Designing a minibinder against a DUF2795 domain-containing protein

How do you grip a surface where acids and bases sit side by side? This site on a DUF2795 domain-containing protein mixes glutamates and arginines with a few nonpolar side chains, so a charge that suits one neighbor may repel the next.

The target sequence: MAARPPQNDTSEPDSIEFGIAALADDVDTADIDYPADATEITRALDDVSVPIDAAGNTVAISDALAAAPKDRFDSRRDLLETLHPVFEEFRAKASKSLMGRLRSLVPF

The starting binder, 87 residues long: SLEDEARYFVETALENVSAEDAEEFVRKYVKKTDNEELKKVLEMEGFVQSVKNNIEEYKEAKASGKDSEKVLEGFVKEVVELAKILN

Folding the sequences together gives this model.
């Protein structure tokens, strides 16, 4: 106990959820009735912005659904499995973009 | 436990594997692991990209003096959550 390193700076808690981990919590709270289309899901989630990386980049659920290969989902699993590769592509693009780099330099 | 297996995978990948080698690393790990919950995650569409993204971010965090341990813990949580979705 006495030799434990100090916690992070105060900007974030020690645990981080982003991408599908963060979305799963939102989906569970929204209690979506399946099957559901992209419009119904966006409405149920109040078009929440999902954090996609540790740098603070986010994607609105409507933008993620627009990039998905389909717009109708039969279950929670179907929705989350479909959106995982979509989020990872946004994450990859954000890390390489000038705006993503500028945002990572601003600690808000 | 699944979390312990996920942590070992994540630590191994982030400490030893480049983004260029991520796909081969995952493919080999699938053949080695006896944890069926983890295997489903490793075979999931988009997971190789997740490994690449996390390797790149871990490397960048170390290079810039940012908290690379947050990237590692986030990736462990990601693997665990994916396993919950798939199982």

Every effect here comes from comparing predicted complexes, so structures and outcomes alike are computed, not measured. Each variant edits the incumbent, the best binder so far.

1. Binder N54, in helix 4, hydrogen-bonds to target R91, while L82, in helix 5, rests against target I20 and H84. Do N54Q and L82M together disrupt association? Yes, predicted association suffers badly. Q54 hardly reaches R91, and M82 keeps H84 but loses I20. Both longer side chains may fit poorly, though we cannot apportion the blame.

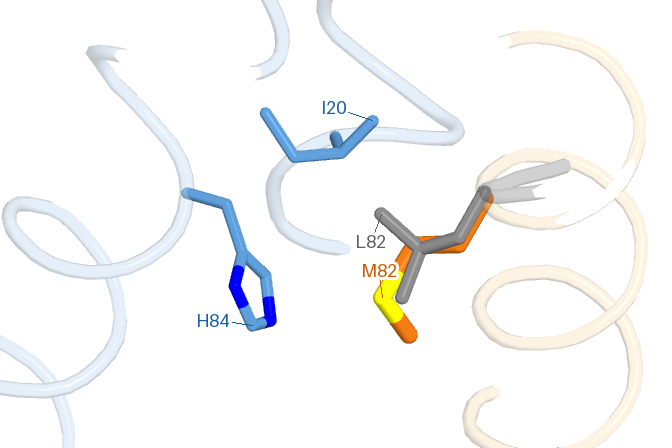
L82M beside target I20 and H84, with the old side chain gray, the new one orange and target residues blue. Dashes in these pictures mark polar contacts in a single prediction; only those that persist from model to model count as bonds in the text.

2. Binder S50, in helix 4, hydrogen-bonds to target H84 and E88. Does S50D leave affinity intact? No, predicted affinity drops sharply. The aspartate keeps the bond to H84 and gains a salt bridge to target R91, but it sits close to E88. Repulsion between the acids probably outweighs the new attraction.

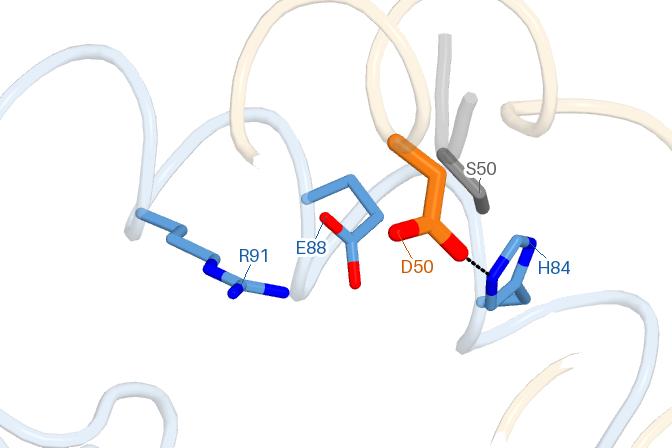
S50D with target H84, E88 and R91.

3. Binder E45, in a loop, leans on target P85, and Q49, in helix 4, on target E88. Imagine a variant differing only by E45P and Q49L: how would its affinity compare? It is predicted to be roughly unchanged, and the incumbent stays. The proline only grazes P85, while the leucine lies against target E88 and E89. Either both edits matter little or their effects cancel.

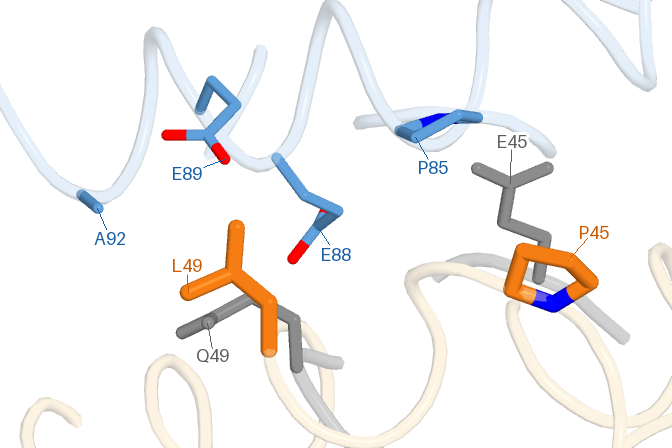
Q49L and E45P with target P85, E88, E89 and A92.

4. In binder helix 4, N53 hydrogen-bonds to the backbone and side chain of target E88 and touches R91 and A92. Binder E57 forms a salt bridge with R91, near target D53. What do N53M and E57K do to affinity? They lower it greatly in the prediction. The binder can no longer be placed reliably, so there are no new contacts to read. Plausibly, methionine forfeits the hydrogen bonds while lysine repels R91.

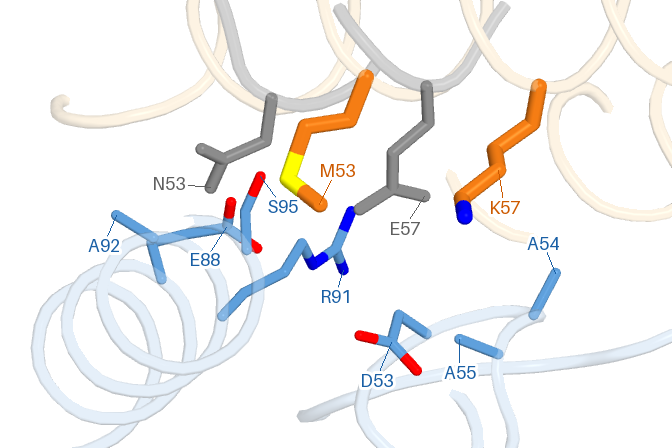
N53M and E57K with target D53, E88, R91 and their neighbors.

5. Binder L86, in helix 5, touches target E81 and hydrogen-bonds through its backbone to target R77. Does L86F disrupt association? No, modelled association is essentially unaffected, and leucine stays. The ring settles against R77 in place of the old contacts, apparently an even trade.

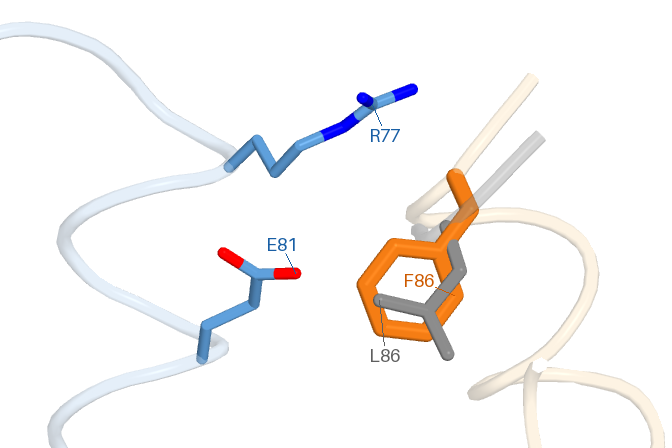
L86F with target R77 and E81.

6. Binder Q49 touches target E88, and binder E78, in helix 5, lies near that acid while pairing with target R91. Do Q49M and E78K leave affinity intact? No, computed affinity falls steeply. M49 contacts target E88 and E89, as leucine did. K78 meets target H84 and bridges to E88, but now faces the like charge of R91. The charge reversal is the likelier culprit, although it is not tested alone.

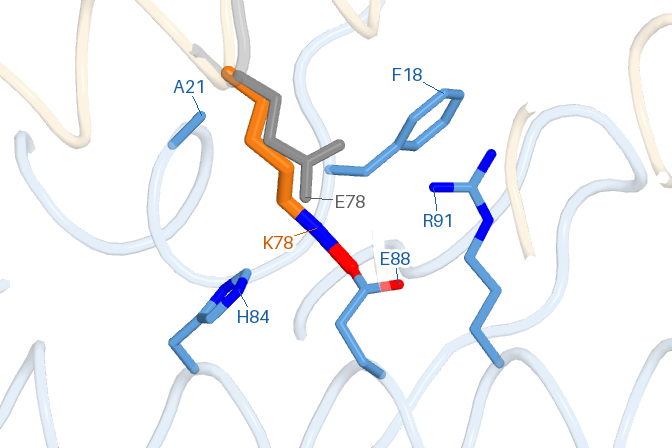
E78K with target F18, A21, H84, E88 and R91.

7. Return to binder N53 and its hydrogen bonds to target E88. If a variant differs only by N53D, how does its affinity compare? It is predicted to be far lower, with no dependable placement of the binder. Aspartate has nearly the shape of asparagine, so the likely trouble is chemical: a hydrogen-bond donor becomes a negative charge facing an acid.

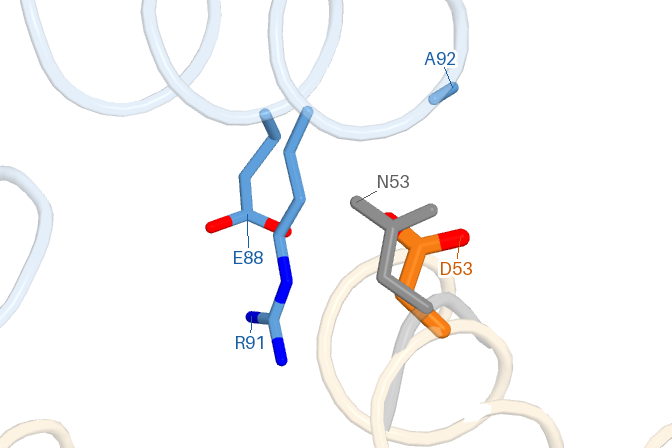
N53D with target E88, R91 and A92.

8. Binder loop residue D67 has no lasting contact with the target, while L86 meets target R77 and E81. Can you tell me what D67Q and L86Y do to affinity? They leave predicted affinity about the same, and neither is kept. Q67 brushes target A54 and A55, and Y86 hydrogen-bonds to target E81. Elsewhere, binder S50 loses its hydrogen bonds, so gains and losses may balance.

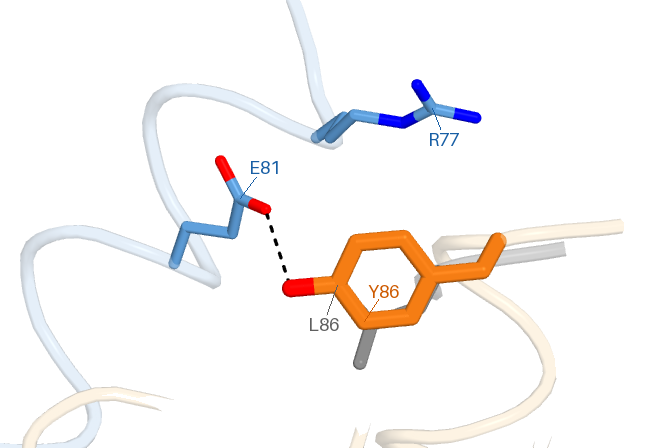
L86Y with target R77 and E81.

9. Does D67L, alone at that unengaged loop position, disrupt association? No, computed association holds steady, and the incumbent remains. Leucine finds no stable partner either. Binder S50 again loses its hydrogen bonds to target H84 and E88, which suggests they are dispensable.

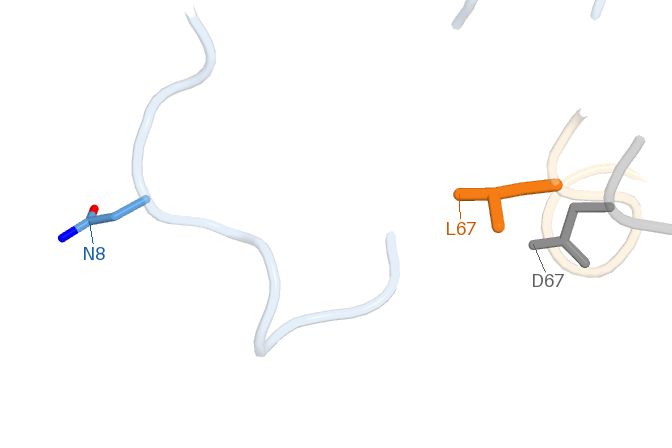
D67L with target N8.

10. Binder E57 pairs with target R91 but also sits near the acidic target D53. Does E57Y leave affinity intact? No, predicted affinity drops a long way. Tyrosine merely skims target F18 and D53, although binder K77 gains a hydrogen bond to target S15. The lost salt bridge seems worth much more than any relief from repulsion.

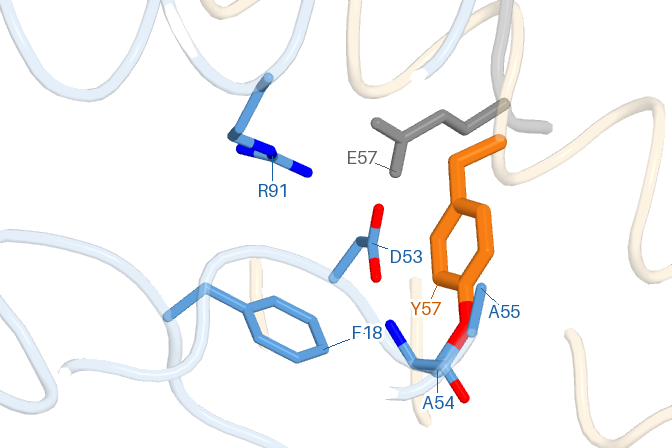
E57Y with target F18, D53, A54, A55 and R91.

11. Binder K66, in a loop, hydrogen-bonds to the backbone of target S104. Picture the incumbent with only K66E: how would affinity compare? It is expected to be comparable, and the edit is set aside. The glutamate makes no steady contact, so that bond probably contributes little.

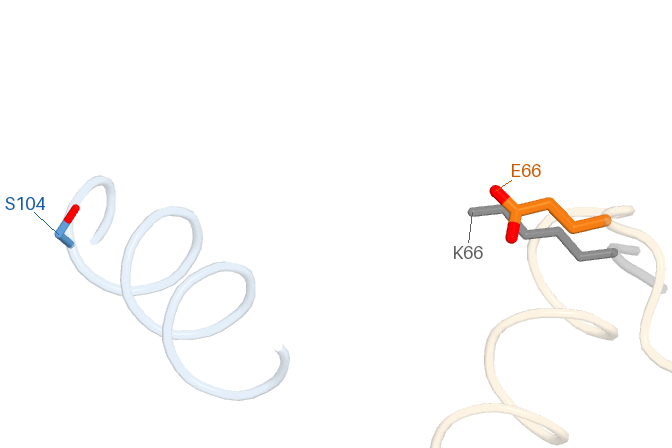
K66E with target S104.

12. Binder E24, in helix 2, has no regular target partner, and N54 hydrogen-bonds to target R91. What do E24K and N54S do to affinity? They raise predicted affinity greatly, and this variant becomes the incumbent. K24 remains unengaged, while S54 keeps the bond to R91. Binder E57 now also presses against R91, and binder E78 leaves that arginine to touch target G19 and hydrogen-bond to the backbone of target I20. The smaller serine may permit this rearrangement, but a longer-range charge effect from K24 cannot be excluded.

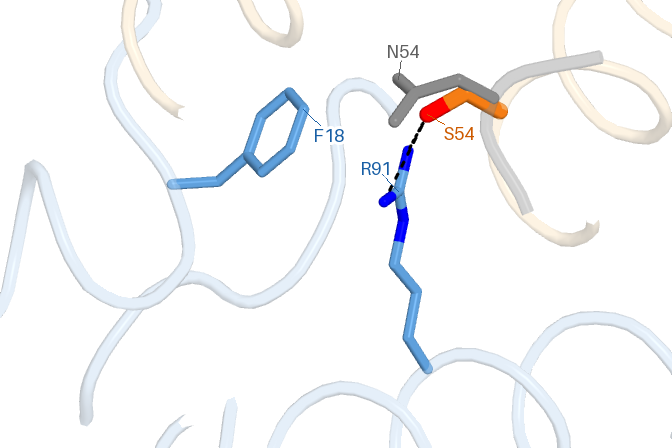
N54S with target F18 and R91.

13. Binder F75, in helix 5, only brushes target F18. Does F75L disrupt association? Yes, modelled association weakens. Leucine brushes F18 too, but binder E78 returns to target R91, giving up target G19 and I20. Perhaps the aromatic ring helps hold the binder's helices in position.

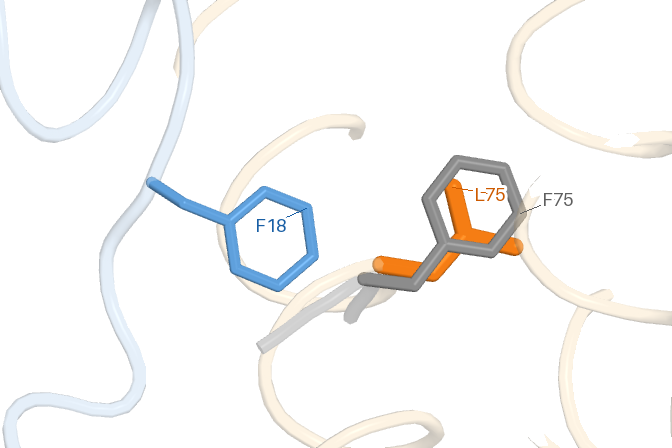
F75L with target F18.

14. Binder G46, in a loop, makes faint contact with target H84, P85 and E88. Does G46W leave affinity intact? No, predicted affinity plunges. Tryptophan lies against target P85 and E89, but binder M44 loses target E81 and H84, and binder E45 loses P85. The bulky ring probably pries the loop away.

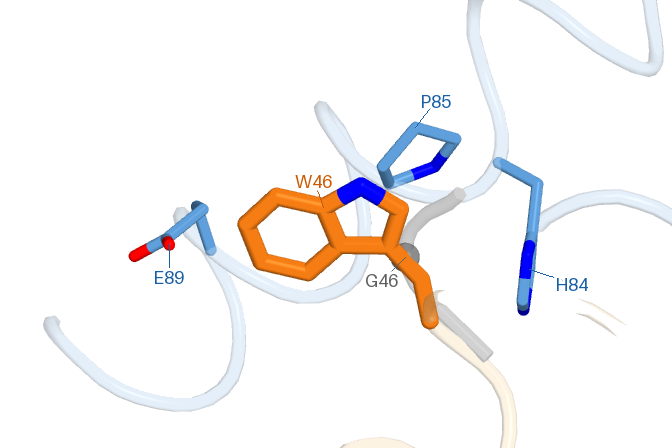
G46W with target H84, P85 and E89.

15. Binder K32, in helix 2, has no steady target contact. In this incumbent, E45 touches target P85 and hydrogen-bonds through its backbone to target H84. With only K32R and E45P changed, how would affinity compare? It is computed to be lower. R32 stays unengaged, and P45 scarcely touches H84. Proline lacks a backbone amide hydrogen, which could explain the lost bond. The starting binder had no such bond, perhaps why proline was tolerated there, though the accompanying edits differ.

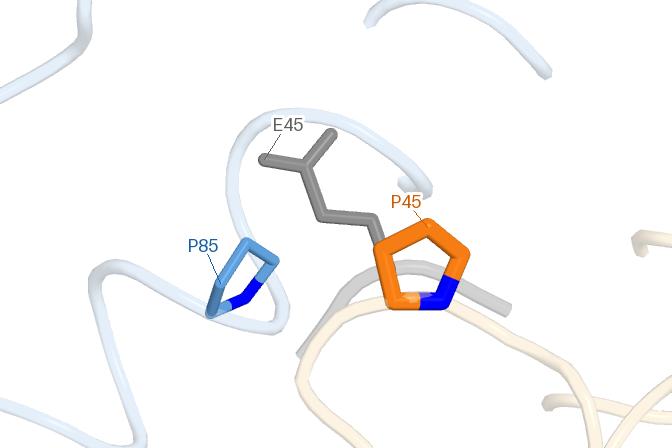
E45P with target P85.

16. Binder I85, in helix 5, nestles against target R77 and L80. Can you tell me what I85V does to affinity? It raises predicted affinity, and the variant becomes the incumbent. Valine keeps the same partners, while binder S50 loses its bond to target H84. These contacts do not explain the gain, though a smaller side chain may sit more comfortably.

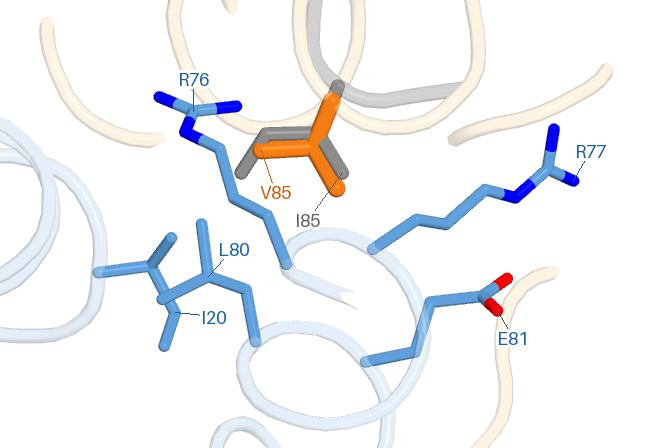
I85V with target I20, R76, R77, L80 and E81.

17. Binder E45 rests on target P85, and V85 on target R77 and L80. Do E45P and V85I disrupt association? Yes, predicted association is severely weakened. The proline only grazes target H84 and P85, while isoleucine keeps the valine's partners. Undoing the valine edit probably accounts for part of the loss, and its size suggests that proline adds a cost.

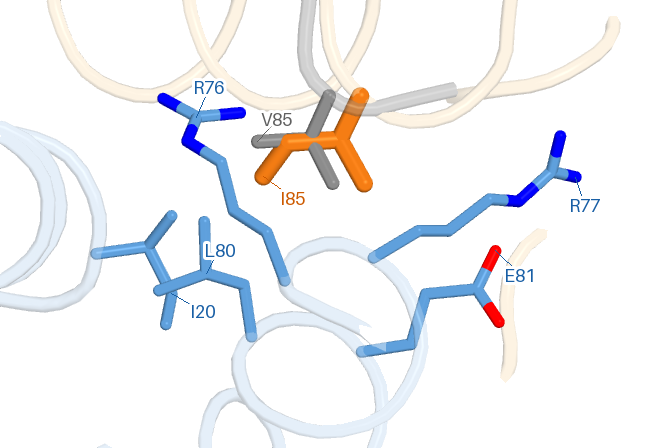
V85I with target I20, R76, R77, L80 and E81.

The best design is variant 16, which carries E24K, N54S and I85V. Its interface is confidently modelled, and it is predicted to bind far better than the starting binder.

Its sequence: SLEDEARYFVETALENVSAEDAEKFVRKYVKKTDNEELKKVLEMEGFVQSVKNSIEEYKEAKASGKDSEKVLEGFVKEVVELAKVLN

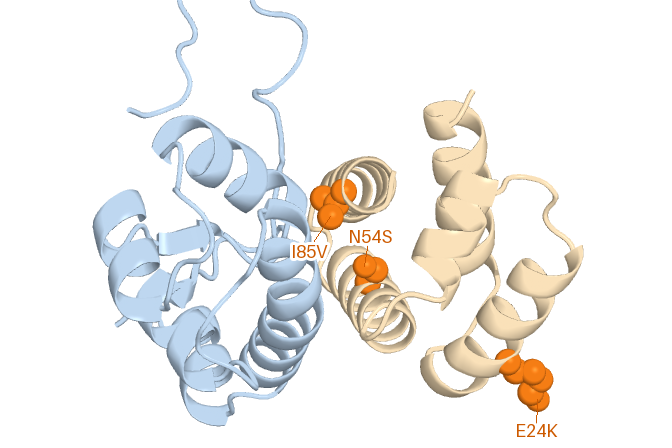
The final complex, with the target pale blue, the binder pale orange and side chains that differ from the start as orange spheres.

So what does this target want? Around target E88 and R91, the predictions favor closely matched polar groups on binder helix 4: an uncharged serine at 50, a hydrogen-bond-donating asparagine at 53 and an acid at 57. They also favor serine at 54, although it was tested only alongside E24K.

On binder helix 5, they favor phenylalanine at 75 and a compact valine at 85, against target R77 and L80. The best design also retains glutamate at 78, bonded to the backbone of target I20 and A21, and leucine at 82, against target I20 and H84. Binder positions 66, 67 and 86 appear tolerant of the replacements tried.

The predictions argue against acids at binder positions 50 and 53, losing the salt bridge from 57, and bulk at 46. Less certainly, because these came in paired edits, they disfavor lysine at 78, longer side chains at 54 and 82, and proline at 45.